# A minibinder for a bacterial regulatory protein

The target is a regulatory protein from bacteria, or possibly one domain of it.

Target sequence: MMISIGYRNYLLAERIVAIVSPETRPTRNLIAGAKERGMLVDATMGKKTKSVIVTNSNHVVLSANSADTIVHRIEMSGEKIRVDEEN

Starting binder sequence: SEEEISEEELDSLSSDMDKEDKKEVVKSIRELYKAGEPGSKKVRYTDKNGKLKELEIGMLFTDEGKFIFINFSEKDLN

Predicted complex (target, then binder):
């Protein structure tokens, strides 16, 4: 199940471990570490980073969409899945 | 099982692409997905204003070859 994270960047929702604010020191350290490893994905298209996504593949993904926007997209998809499972 | 890229993601592409350019994009996605390793492909097209553009399609996979991420990025060519 693909989730848009802005500017035609699509991430498999099952890979998302965490979505965090870009404006904390722990998050900035996380970004720097991923960049050093070659595991940083910049999906902002040069716009301001509004959220930072950690994947279960040890990638760190920068998005110009807010964490709330991305979480909402996940919830709408999850509601679809939960409805099918209940039936 | 393999994750399939929906037609909805393809429909998010620029409406300026003609049918043949969209077919080349689909072919590139299928080739990247089949390879199962990080990579990219470039597709050039002319928009409705006659401007030459380049669409770059990128994919990432886990070390086990499982799909993670696709992106589409465009730039203008002169």

All structures and effects described here are model-based predictions, and none has been checked by experiment.

## The third strand and the loop before it

The first mutant combines E3R and F67Y, both in binder loops. Glu3 has no steady contact with the target, while Phe67 rests on target Met2 and hydrogen-bonds to the backbone of the pairing around target Arg15. Our model estimates that the pair diminishes binding relative to the starting design, which remains the parent sequence. No reliable complex emerges. An added hydroxyl may sit poorly beside methionine, but the charge reversal could also be responsible.

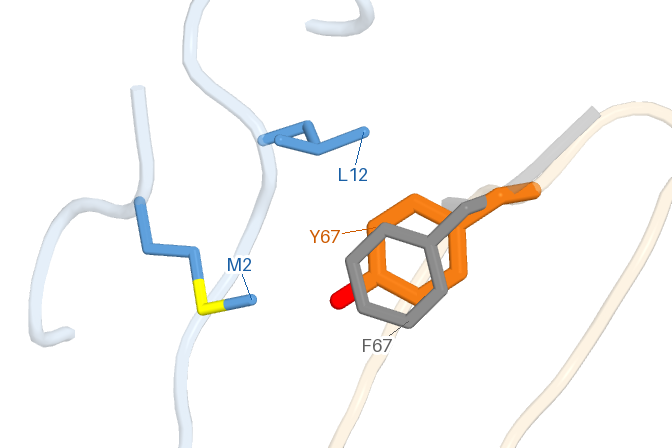
F67Y near target Met2 and Leu12, with the old side chain in gray, the new one in orange and target residues in blue. In every panel, a dashed line is a polar contact in that particular model; the text counts only contacts that most of the models share.

F69T changes a residue of the binder's third strand that packs against target Asn9, Tyr10, Leu11 and Val41. This mutant is predicted to underperform the parent sequence in binding. The model cannot place it with confidence, perhaps because a short, partly polar threonine cannot cover the surface that the phenyl ring does.

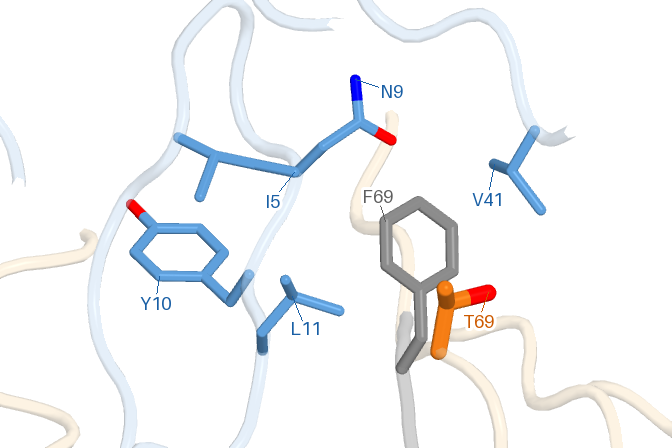
F69T with target Ile5, Asn9, Tyr10, Leu11 and Val41.

I68N and F69S replace the same ring and its neighbor, Ile68, which pairs backbone to backbone with target Leu12 and leans on target Arg15. If both mutations are made, the binder is expected to bind worse. Its position is again uncertain. Losing adjacent hydrophobic side chains is a plausible cause, though their shares cannot be separated.

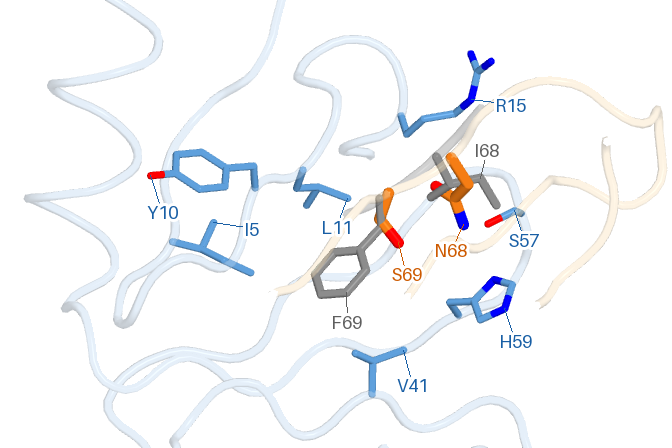
I68N and F69S laid onto the parent's pose, with target Ile5, Tyr10, Leu11, Arg15, Val41, Ser57 and His59.

F69Q puts a longer polar side chain in place of the ring that meets target Leu11 and Val41. The model estimates that this diminishes binding, and it finds no dependable pose. Together with the threonine result, this suggests that the site needs hydrophobic bulk, for which length is no substitute. The parent sequence keeps Phe69.

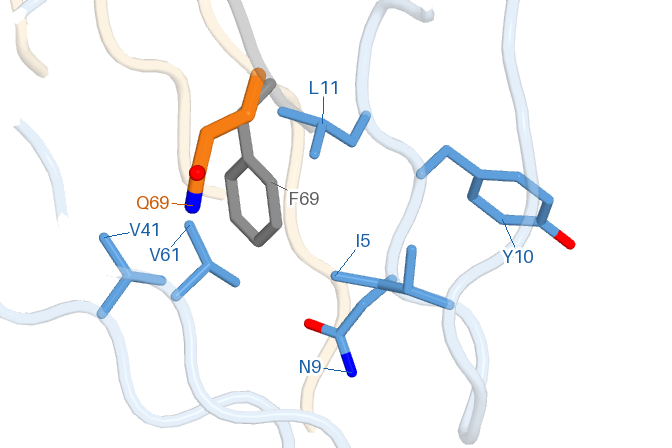
F69Q laid onto the parent's pose, with target Ile5, Asn9, Tyr10, Leu11, Val41 and Val61.

## Contacts with target Arg8, Met2 and His59

L13Q lies in the binder's first helix, where Leu13 only grazes target Arg8. The mutant roughly matches the parent sequence in predicted binding and is not kept. Gln13 is just as loosely engaged, which probably explains the indifference.

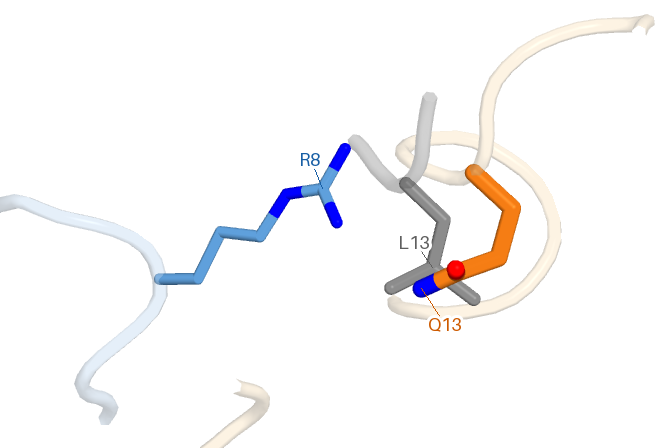
L13Q beside target Arg8.

F67L returns to the loop residue that lies on target Met2 and bonds to target Arg15. If this mutation is made, the binder is predicted to bind better. Leu67 preserves both interactions, and binder Ile70 now also reaches Met2, although binder Ser12 loses its backbone hydrogen bond to target Arg8. A smaller aliphatic group may let the binder settle more closely around the methionine. This mutant becomes the parent sequence.

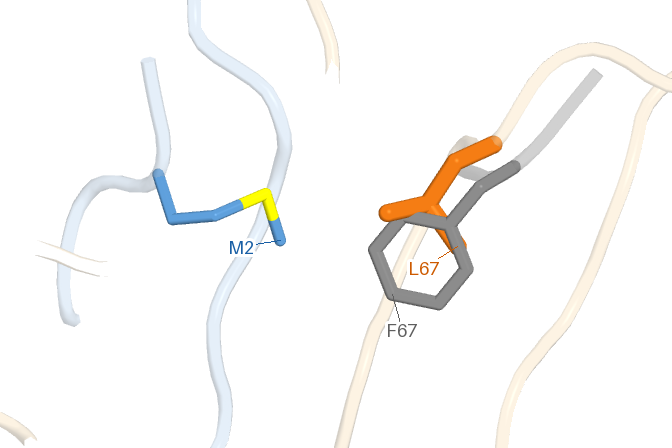
F67L beside target Met2.

L60E introduces a charge in the binder's second strand, where Leu60 packs against target His59. Our model estimates that binding falls sharply, and it yields no trustworthy complex. Burying a carboxylate is costly because it must shed water, and the change might also disturb the binder's own sheet. Leu60 stays.

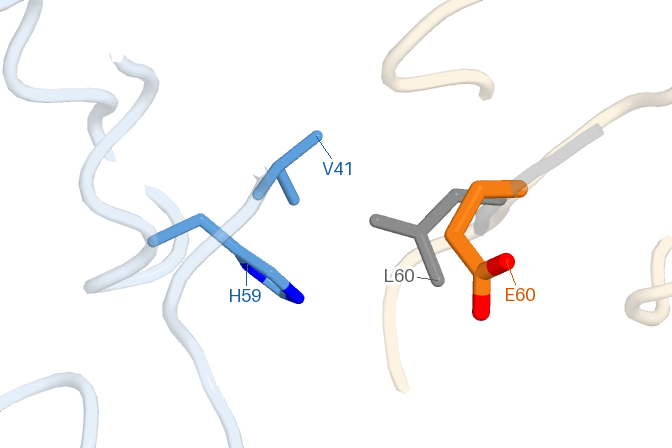
L60E with target Val41 and His59.

F72H alters a third-strand residue whose backbone pairs with target Arg8 and whose ring lies against that arginine and target Tyr10. This mutant is predicted to fall far short of the parent sequence and is rejected. No convincing pose is found. The smaller, more polar imidazole may pack less well here, though that alone hardly explains so large a loss.

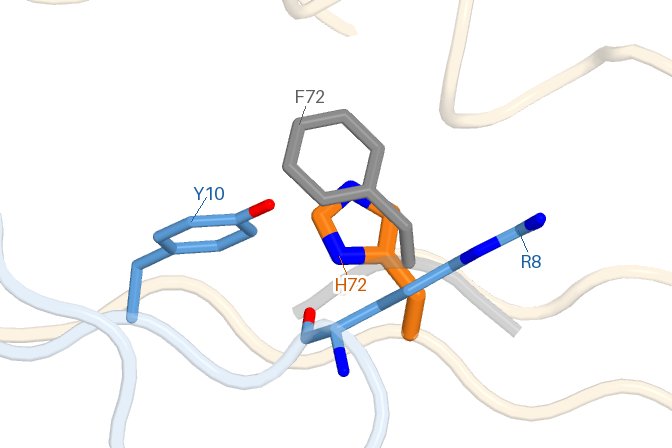
F72H with target Arg8 and Tyr10.

## The first helix and the surface around target Arg15

L13Q now appears together with I68L. In the current parent, Leu13 packs on target Arg8, while Ile68 pairs with target Leu12 and touches target Ser57. With both mutations, the binder is expected to bind better, and both are carried forward.

Gln13 makes side-chain and backbone hydrogen bonds with target Arg8, and both bonds to and packs against target Tyr10. Leu68 keeps the strand pairing and nestles against target Leu11, Arg15 and His59. Binder Leu60 also gains contact with target Val41, and binder Thr62 with target Ser57. Moving the side-chain branch outward may improve the fit at position 68. L13Q was neutral in an earlier background, but both sites change their contacts here, so neither earns sole credit.

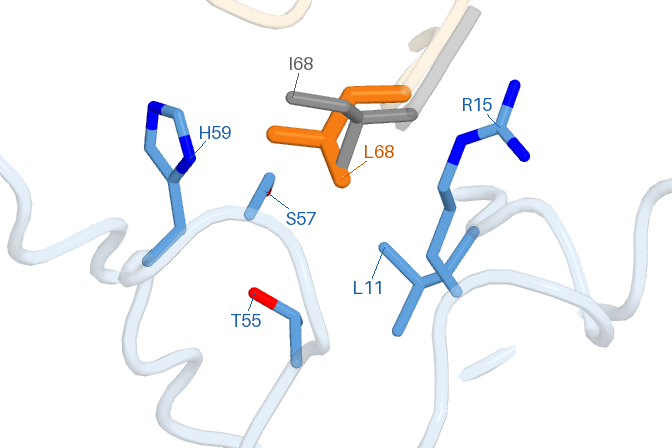
I68L with target Leu11, Arg15, Thr55, Ser57 and His59.

E3S and T62D affect binder loops, where Glu3 lacks a lasting target contact and Thr62 rests on target Ser57. The model estimates that binding is essentially unchanged, so the parent sequence stands. Ser3 stays disengaged, while Asp62 keeps the Ser57 contact and forms a salt bridge with target Arg15. Binder Leu68 gains target Thr55, but binder Leu60 loses target Val41. These changes may cancel, and a salt bridge exposed to water often adds little.

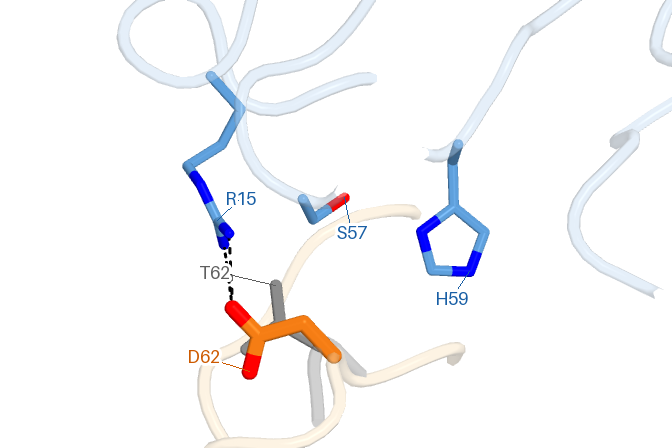
T62D with target Arg15, Ser57 and His59.

## Along the paired strands

I70M and S73R both lie in the third strand. Ile70 pairs with the backbone of target Tyr10 and packs on target Met2, whereas Ser73 has no steady partner in this parent. The double mutant outperforms the parent sequence in predicted binding and replaces it. Met70 retains the isoleucine's contacts, Arg73 just brushes target Met45, and binder Phe69 loses touch with target Leu11. These contacts do not explain the gain or show which mutation supplies it.

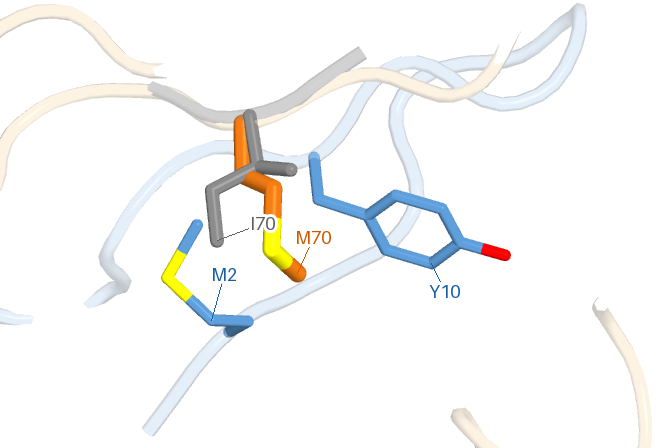
I70M with target Met2 and Tyr10.

L68A and F72L shrink the side chain that meets target Leu11, Arg15 and His59, and the ring that meets target Arg8 and Tyr10. If both are made, the binder is predicted to bind far worse, so neither is kept. The model settles on no reliable arrangement. Thinning the packing at both ends of the paired stretch probably leaves it poorly supported, though either mutation might dominate.

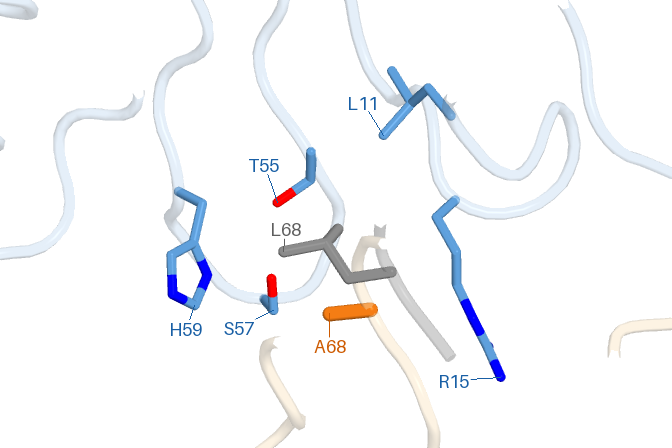
L68A with target Leu11, Arg15, Thr55, Ser57 and His59.

Q13Y and F72D replace residues that both engage target Arg8 and Tyr10, Gln13 largely through hydrogen bonds and Phe72 through packing and strand pairing. Our model estimates that the combination diminishes binding, and the parent sequence is retained. Tyr13 makes no persistent contact. Asp72 keeps the pairing and packing with Arg8 and adds a salt bridge to it, while binder Asn71 gains a hydrogen bond to target Asn9. Neither new side chain touches Tyr10, however, and the added polar contacts apparently fail to make up for the losses.

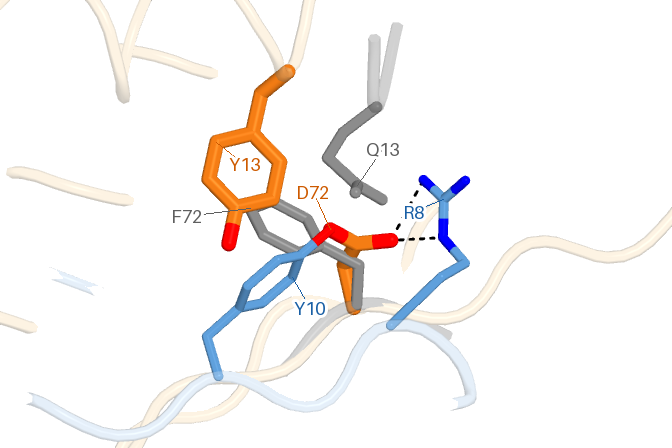
F72D and Q13Y with target Arg8 and Tyr10.

L68W places a large indole where leucine fits against target Leu11, Arg15 and His59. This mutant is predicted to underperform the parent sequence and is set aside. Trp68 keeps the strand pairing, Leu11 and His59, and reaches target Thr55 and Val61, but leaves Arg15. Binder Gln13 gains packing on target Arg8. Meanwhile, binder Leu60, Thr62 and Leu67 lose their links to target Val41, Ser57 and Arg15, respectively. The ring seems to win its own contacts by displacing its neighbors.

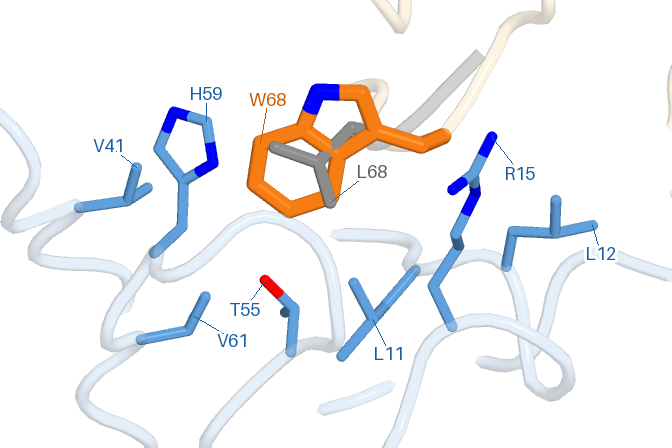
L68W with target Leu11, Leu12, Arg15, Val41, Thr55, His59 and Val61.

## The binder's N-terminal loop and first helix

E4F changes a loop residue with no stable target contact. If it is made, the binder is expected to bind better, and the mutant becomes the parent sequence. Phe4 forms a backbone-to-backbone hydrogen bond with target Met2. Binder Gln13 also gains packing against target Arg8, and binder Glu74 a salt bridge to it. Because the new bond at position 4 uses only the main chain, the ring may act indirectly, by favoring a loop shape that lies along the target.

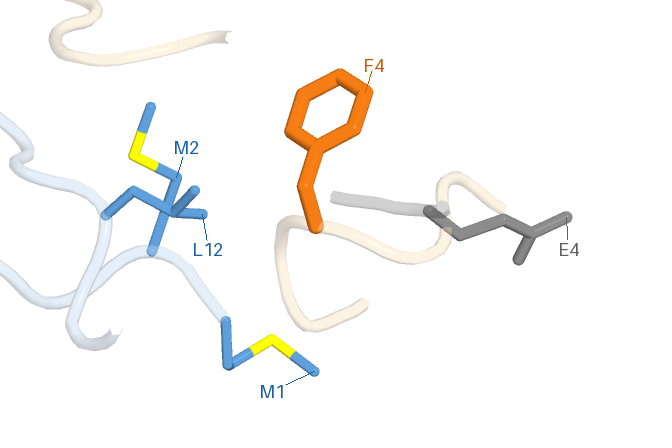
E4F with target Met1, Met2 and Leu12, the old binder laid onto the new pose.

Q13A removes the amide side chain that hydrogen-bonds to and packs against target Arg8 and Tyr10. The model estimates that this diminishes binding, so Gln13 stays. Ala13 retains only the backbone hydrogen bond to Arg8. This single mutation suggests that the glutamine side chain does contribute in the present arrangement.

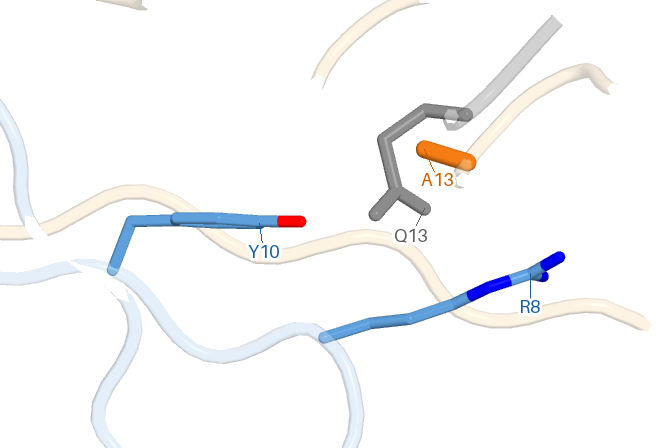
Q13A with target Arg8 and Tyr10.

## The whole interface

The best design carries E4F, L13Q, F67L, I68L, I70M and S73R. It is predicted to bind far better than the starting design, with a confidently modelled interface.

Final binder sequence: SEEFISEEELDSQSSDMDKEDKKEVVKSIRELYKAGEPGSKKVRYTDKNGKLKELEIGMLFTDEGKLLFMNFREKDLN

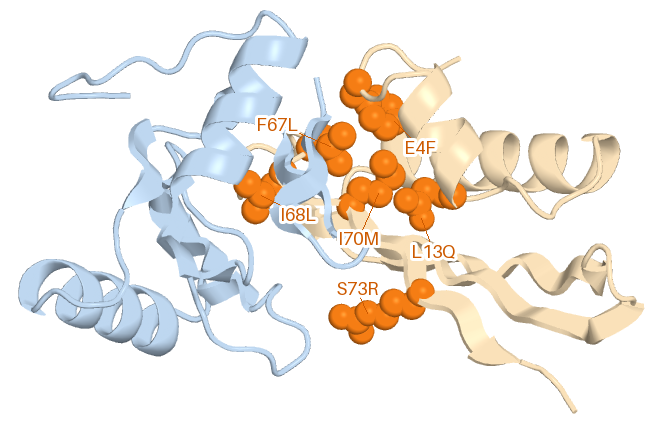
The final complex, with the target in pale blue, the binder in pale orange and the side chains that differ from the start as orange spheres.

The predictions favor a binder strand that pairs, through positions 68, 70 and 72, with the backbone of target Leu12, Tyr10 and Arg8, supported by well-fitted hydrophobic side chains. Position 68 suits leucine against target Leu11, Arg15 and His59. Phenylalanine is preferred at 69, over target Asn9, Val41 and Ala43, and at 72, against target Arg8 and Tyr10. Binder Leu60 adds packing on target Val41. Around target Met2, the model favors leucine at 67 and phenylalanine at 4, along with Met70, whose benefit is not separated from that of Arg73. At position 13, it favors a glutamine able to hydrogen-bond to target Arg8 and Tyr10.

The same predictions argue against polar replacements at 69, a negative charge at 60, histidine at 72, tryptophan at 68 and alanine at 13. Mutants that add salt bridges to the target's arginines from position 62 or 72 bring no net predicted gain, so the existing packing should not be traded for charge pairing.